The target is the RNA-binding protein KhpA from Bacillaceae, or possibly one domain of it: MGQTIELVKTLVKALVEHPEEVHVTEQVQEREVRFRLTVHPEDIRHVIGRRGRTIQAIRTVVAAAMASPGMRIHLEVHQREGVEE

The starting binder is an antibody Fv: VH: QVQLLESGGKLVKPGGSLRLSCAASGFTFNSDDMIWIRQAPGKGLEWISYIDPSGDEKIYADSLMGRFTISRDNAKNSLYLQMNSLRTEDTAVYYCARDYLVSNKSGVYSFAYDHWGQGTLVTVSS VL: DIVMTQSPLSLPVTPGEPASISCRSSQSLLNDNGLNYLEWYLQKPGQSPQLLIYLASSRASGVPDRFSGSGSGTDFTLKISRVEAEDAGVYYCMQSVEDTDTFGGGTKVEIK

Here is the predicted structure of the unmutated complex.
Amino acid sequence: MGQTIELVKTLVKALVEHPEEVHVTEQVQEREVRFRLTVHPEDIRHVIGRRGRTIQAIRTVVAAAMASPGMRIHLEVHQREGVEE
Amino acid sequence: QVQLLESGGKLVKPGGSLRLSCAASGFTFNSDDMIWIRQAPGKGLEWISYIDPSGDEKIYADSLMGRFTISRDNAKNSLYLQMNSLRTEDTAVYYCARDYLVSNKSGVYSFAYDHWGQGTLVTVSS
Amino acid sequence: DIVMTQSPLSLPVTPGEPASISCRSSQSLLNDNGLNYLEWYLQKPGQSPQLLIYLASSRASGVPDRFSGSGSGTDFTLKISRVEAEDAGVYYCMQSVEDTDTFGGGTKVEIK
Repeated sequence: MGQTIELVKTLVKALVEHPEEVHVTEQVQEREVRFRLTVHPEDIRHVIGRRGRTIQAIRTVVAAAMASPGMRIHLEVHQREGVEE
Repeated sequence: QVQLLESGGKLVKPGGSLRLSCAASGFTFNSDDMIWIRQAPGKGLEWISYIDPSGDEKIYADSLMGRFTISRDNAKNSLYLQMNSLRTEDTAVYYCARDYLVSNKSGVYSFAYDHWGQGTLVTVSS
Repeated sequence: DIVMTQSPLSLPVTPGEPASISCRSSQSLLNDNGLNYLEWYLQKPGQSPQLLIYLASSRASGVPDRFSGSGSGTDFTLKISRVEAEDAGVYYCMQSVEDTDTFGGGTKVEIK
């Protein structure tokens, strides 16, 4: 559990220009883990990637590392609170 | 306002070469993916090529058979298409477009071609 | 390559009436992330194309709400609830689920 969120942080920080702006929280349900990411606005494209490919690759690696069959993993990039435009 | 302006289209003979340019203004060019799309007279749209912001990743339609090269000069806010070994079937209006990060009301992100240039005509004929 | 098939090829419409355009793909456009990577573009006479819809149903900025997109997987529809004169042009669907994008053949909407 705690190792998985650190893996998410590590992967995302490696992809961005502003690693100090990376924040990750998790919500764990019975069969689901949701990772909520916020990053610097200029870095959103780097985390998502063209056609969602980068964030899907991150999800795949994290799912493999969890070794929890039947667990659904979601990664969501959220806008930072108070960010306009 | 976002503006894209293609130039360089002209009449060339089969087997010839031509370089198209797309001048960008009104946005941070070096942050966006760029696309070339063409449209033969009276025909539909055909996707040609993609280049990422750094210029390191390039993708081409298989139909081009390696004859075209996409490039960009971020210092000049310019996108290029080098066309070699031109054939009559390459006759088309060539558009540049930016592939821009968009989000819907639910906060879901995607990319779409939100701005297109007006196009430049390339005619390949004897 | 994913083949995109549009119907009808030509659609004459009386002003004020609804219009419906179909787009079918040879493979599913539904990504593992639950999103359909299908876009709609309009090319008005003498103009370059403009974005109408992305993610199958999301309207681009400035697009009137008379335009709506729906569908999932391999079957998609663009509807115009009340066609106006400025809606004339050729409508293209496009898949963006693969590295190389593919357009449909187009549907020409003509105002009668």

All structures and binding outcomes described here come from computation, not from experiment. Binder residues carry H: or L: for the heavy or light chain, target residues have no prefix, and numbering is sequential along each chain.

The site is rich in arginine. A loop from G49 to G52 presents R50 and R51, flanking helices supply E42, I44, R45, I48, R53, Q56 and R59, and a strand adds V77 and Q79. In the starting design, H:D32 pairs with R45, H:D99 and L:D101 with R50 and R51, and L:D99 with R53, while CDR-H3 covers the nonpolar I44 and I48.

Round 1 makes the swaps H:S31->K, H:Y109->W and L:S96->A, and predicted binding is improved over the start. In CDR-H1, the lysine keeps the backbone hydrogen bond to R45 and adds a salt bridge with E42. In CDR-H3, tryptophan covers I44 and I48 as tyrosine did, but its larger ring system also lies against V77 and hydrogen-bonds to that residue's backbone. L:A96 in CDR-L3 holds R51 just as serine did. The new heavy-chain contacts are plausible causes, though no swap is tested alone. All three carry forward.

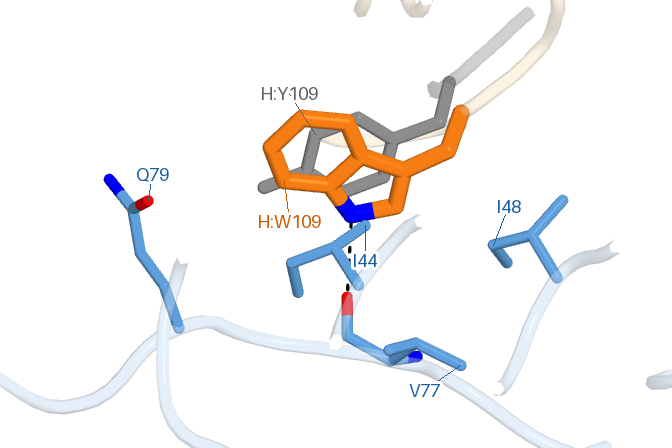
H:Y109->W beside I44, I48, V77 and Q79, with the old side chain gray, the new one orange and target residues blue. In every panel, a dashed line is a polar contact in that particular model; a bond that most other predictions lack is treated as absent in the text.

Round 2 tries H:F111->L and H:Y113->E in CDR-H3. Predicted binding is greatly reduced. Beforehand, H:F111 rests on R45, G49 and R50, and H:Y113 grazes R50 and R51. The variant cannot be placed reliably on the target, so its contacts are unknown, but losing both rings may leave the arginine loop unsupported.

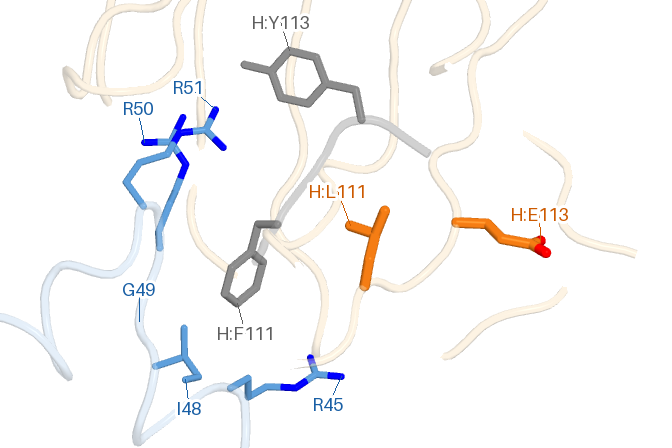
H:F111->L and H:Y113->E, overlaid on the earlier pose, with R45 and I48 through R51.

In round 3, H:Y50->R, H:F111->Y and L:Y37->H sharply reduce predicted binding. H:Y50 in CDR-H2 lay against R50, whereas the arginine sits by R51, where like charges probably repel. Histidine in CDR-L1 loses the packing of L:Y37 against R51, and H:Y111 trades R45 for I48. The whole pose moves, and new contacts, including a salt bridge from H:D33 to R50, apparently fail to compensate. The round 1 design stays.

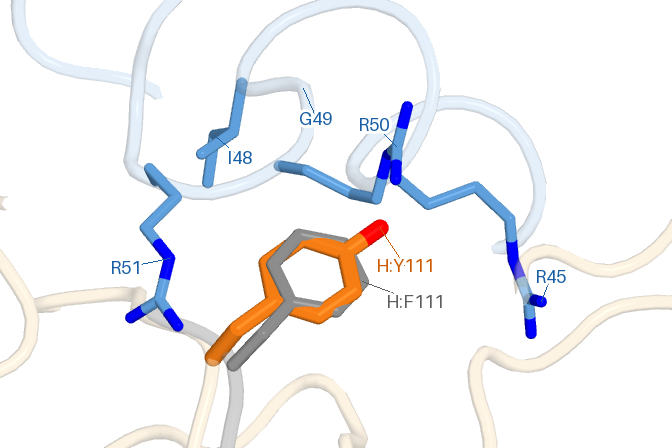
H:F111->Y with R45, I48, G49, R50 and R51.

Round 4 tests H:S106->A alone, leaving predicted binding essentially unchanged. Neither side chain at this CDR-H3 position makes lasting contact with the target, and the swap is not kept.

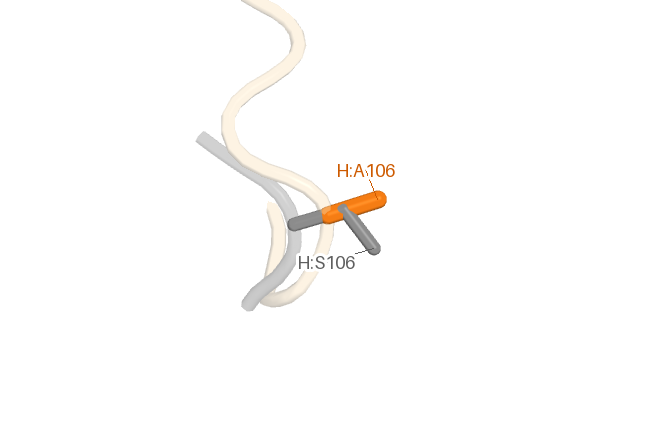
H:S106->A, with no target residue near enough to draw.

Round 5 pairs H:P53->A with L:V97->F, and predicted binding improves. The CDR-H2 position stays clear of the target, while the phenylalanine in CDR-L3 just reaches R51 and R53, which valine did not. Nearby, L:D99 gains a salt bridge and a backbone hydrogen bond to R50. CDR-L3 may therefore sit better, though either swap could be responsible. This becomes the best design so far.

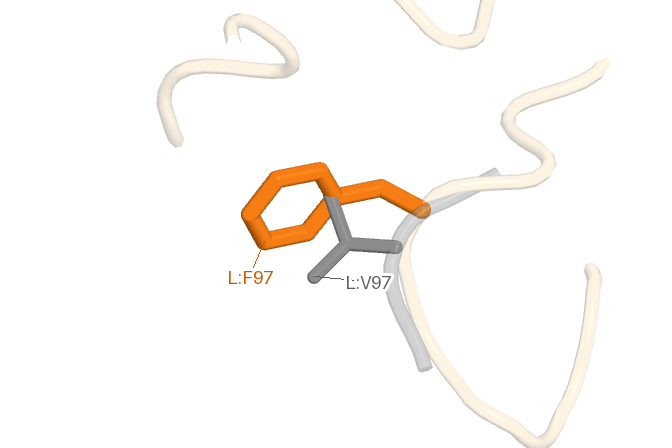
L:V97->F, with no target residue within drawing range.

With L:D32->P in round 6, predicted binding is about the same. Aspartate and proline in CDR-L1 both merely brush Q56 and R59, suggesting that the charge contributes little here. The aspartate stays.

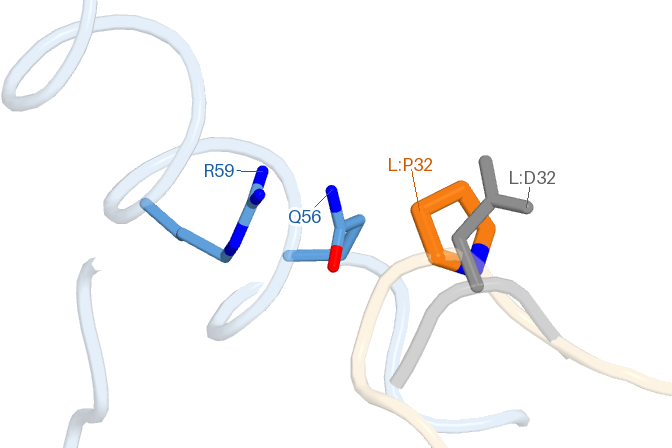
L:D32->P near Q56 and R59.

Round 7 combines H:D33->E and H:F111->Y, and predicted binding falls steeply. Either acid in CDR-H1 only skims R50. Phenylalanine, however, was seated against R45, I48, G49 and R50, whereas tyrosine makes only glancing contacts, and L:Y37 loses its packing against R51. The added hydroxyl may not fit so snug a site.

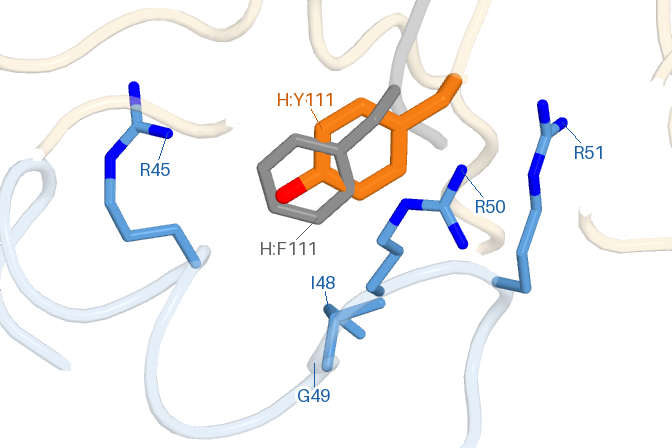
H:F111->Y shown against R45 and I48 through R51.

Round 8 brings H:G107->R together with H:F111->Y. Again predicted binding is greatly reduced. The glycine in CDR-H3 hardly met V77; arginine reaches H78 and hydrogen-bonds to it, but also comes near the positive R36. Tyrosine retains G49 and R50 while losing R45 and I48. Repulsion and poorer packing could both contribute.

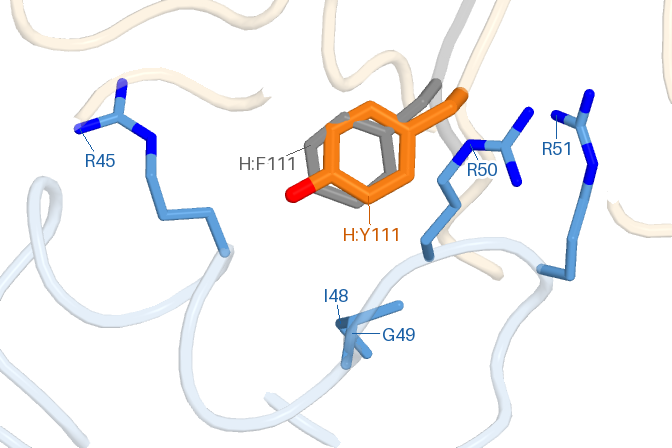
H:F111->Y amid R45, I48 and the loop residues G49 to R51.

The single swap of round 9, H:S103->P, strongly reduces predicted binding. Neither residue engages the target steadily, yet H:F111 loses its contact with G49. Proline restricts the backbone and removes an amide hydrogen, so it probably distorts CDR-H3. A residue can matter without touching the target.

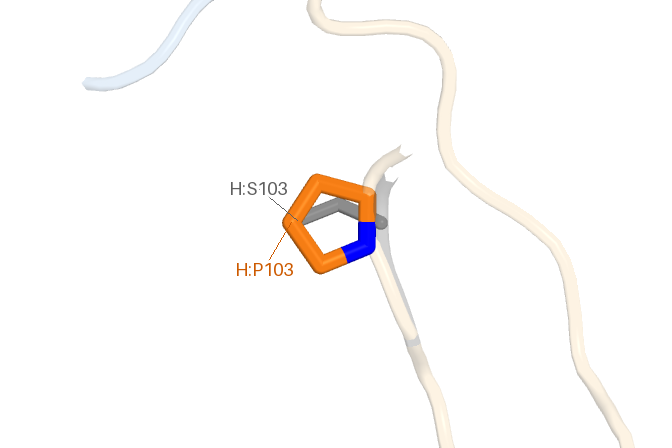
H:S103->P, with no target residue close enough to show.

Round 10 introduces H:Y100->D, L:N31->D and L:F97->N, and predicted binding is reduced. Both acids turn marginal contacts into definite ones: H:D100 in CDR-H3 forms a salt bridge with R45, and L:D31 in CDR-L1 hydrogen-bonds to Q56. But L:N97 gives up the light touch on R51 and R53, and H:F111 comes away from G49 and R50. The lost packing may outweigh the polar gains.

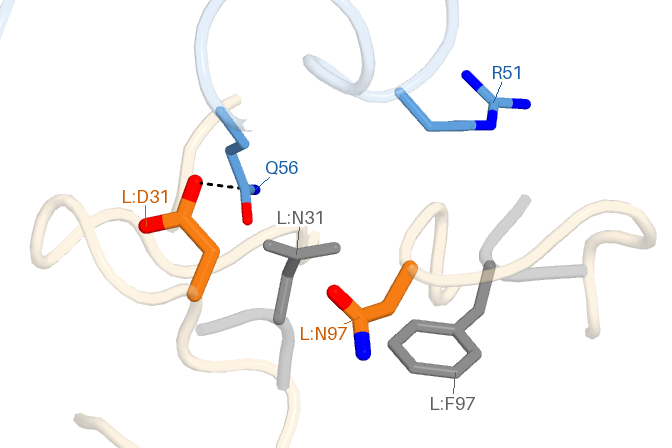
L:N31->D and L:F97->N with R51 and Q56.

H:I59->V and L:A96->D, in round 11, also reduce predicted binding. Valine in CDR-H2 loses a faint contact with R50. The aspartate keeps alanine's contacts with R51 and adds a salt bridge, so the contacts do not readily explain the result. One possibility is that burying another acid near L:D101 costs more than it returns.

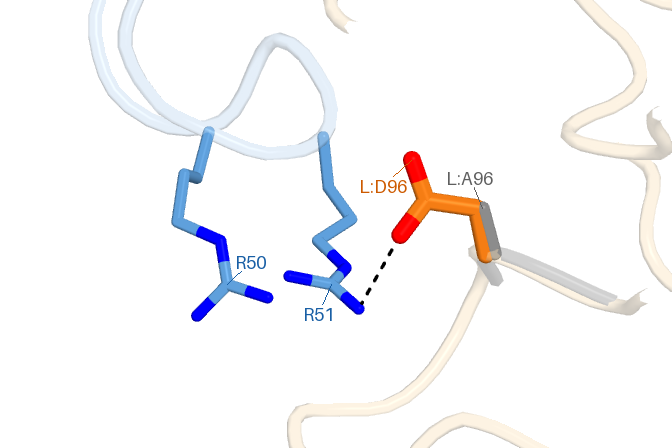
L:A96->D next to R50 and R51.

Round 12 makes H:D99->L, H:Y113->R and L:Y37->S, with a large reduction in predicted binding. L:Y37 had lain against R51 and hydrogen-bonded to its backbone, while the two CDR-H3 residues lightly touched the arginine loop. None of the replacements holds a stable contact. Removing an acid and adding a base probably also suits this positive surface poorly.

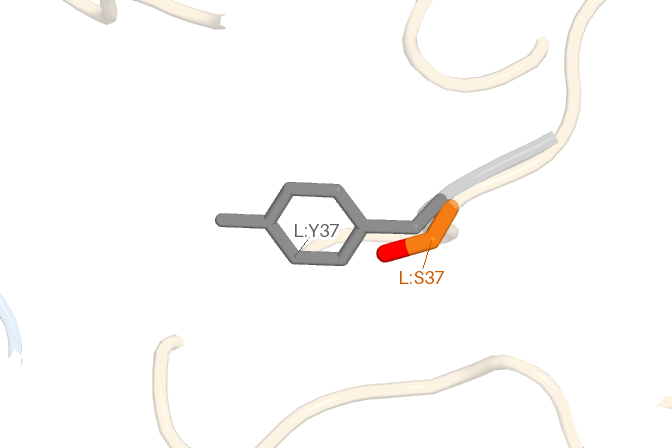
L:Y37->S, with the old binder overlaid on the new pose and no target residue near enough to draw.

Round 13 tries H:G107->K with H:F111->Y, and predicted binding drops sharply. Lysine, like glycine, only grazes V77, while tyrosine again loses R45 and I48. Every variant carrying H:Y111 has now fared much worse, with differing partner swaps. That points to the hydroxyl, although this swap is never made alone.

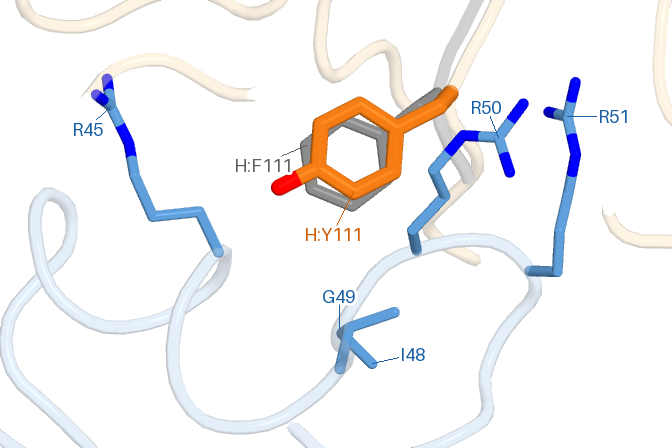
H:F111->Y alongside R45, I48, G49, R50 and R51.

Round 14 returns to H:S106->A, now on the round 5 design. Predicted binding is again effectively unchanged, with neither residue engaging the target, and serine remains.

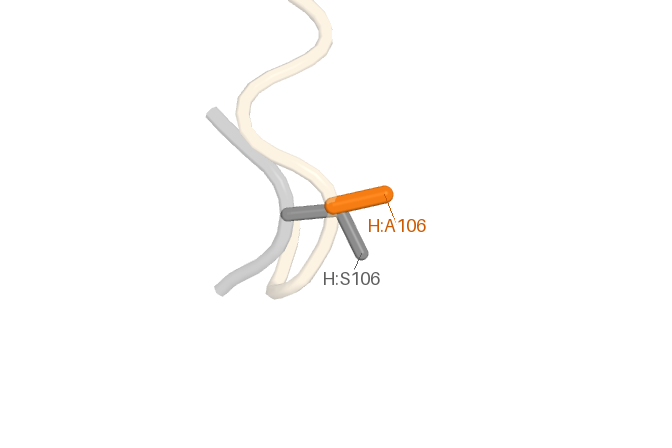
H:S106->A, with the target too distant to draw.

In round 15, H:Y50->S, H:Y113->N and L:N31->L leave predicted binding much reduced. Serine hydrogen-bonds to R50 but lacks the ring that lay against it. The other swaps remove slight contacts with R51 and Q56, and L:D99 loses its salt bridge and backbone hydrogen bond to R50. A small polar group seems a poor substitute for an aromatic face, though the effects cannot be separated.

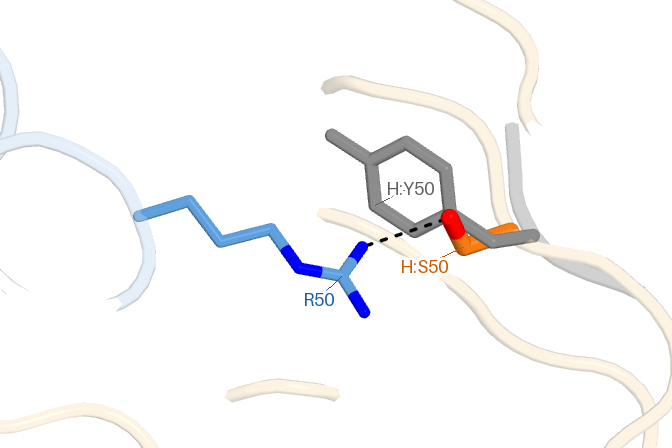
H:Y50->S beside R50.

Round 16 applies L:N33->A to the best design so far, still that of round 5, and predicted binding is improved. Both side chains at this CDR-L1 position only brush Q56, so the gain belongs to this swap but has no evident explanation in the contacts. The alanine is kept.

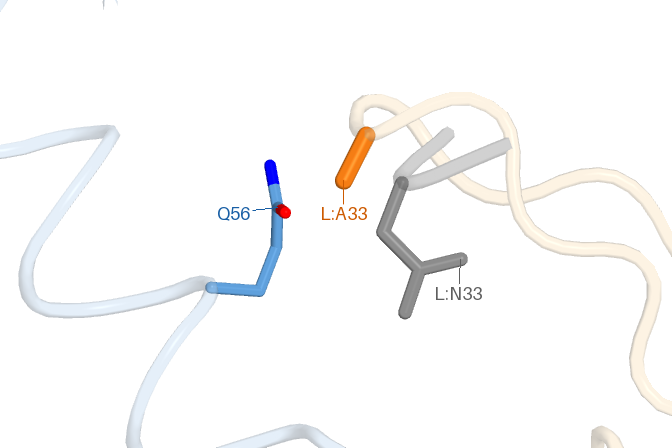
L:N33->A beside Q56.

The best design overall comes from round 16 and carries H:S31->K, H:P53->A, H:Y109->W, L:N33->A, L:S96->A and L:V97->F. Its modelled interface is confident, and its predicted binding is greatly improved over the start.

Its sequence is: VH: QVQLLESGGKLVKPGGSLRLSCAASGFTFNKDDMIWIRQAPGKGLEWISYIDASGDEKIYADSLMGRFTISRDNAKNSLYLQMNSLRTEDTAVYYCARDYLVSNKSGVWSFAYDHWGQGTLVTVSS VL: DIVMTQSPLSLPVTPGEPASISCRSSQSLLNDAGLNYLEWYLQKPGQSPQLLIYLASSRASGVPDRFSGSGSGTDFTLKISRVEAEDAGVYYCMQAFEDTDTFGGGTKVEIK

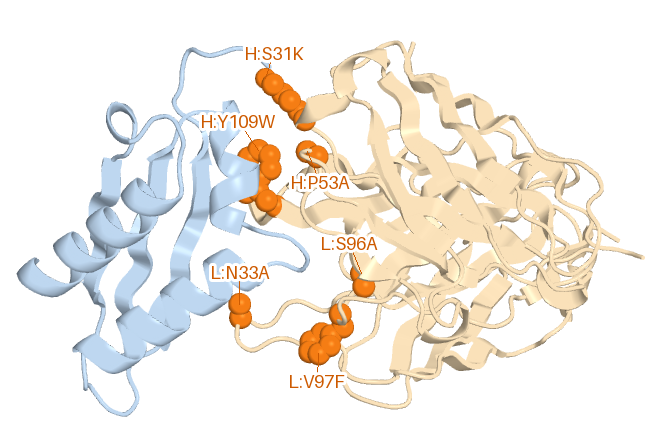
The final complex, with the target pale blue, the binder pale orange and side chains that differ from the start as orange spheres.

Against this target, the predictions favor meeting the arginines with both acids and aromatic rings. The acids are H:D32 for R45, L:D99 for R50 and R53, and L:D101 for R51. The rings are H:Y50 on R50, L:Y37 and H:Y113 at R51, and phenylalanine at H:111 across R45, I48, G49 and R50. The nonpolar patch of I44, I48 and V77 suits large hydrophobic side chains, supplied by H:L101 and H:W109. The favored design also has lysine at H:31 facing E42, alanines at L:33 and L:96, and phenylalanine at L:97.

The predictions disfavor proline at H:103, and combinations that replace H:F111, even with tyrosine, strip rings from around R50 and R51, or put positive charge near the target's arginines. An extra salt bridge does not guarantee better predicted binding, so the existing packing is the first thing to preserve.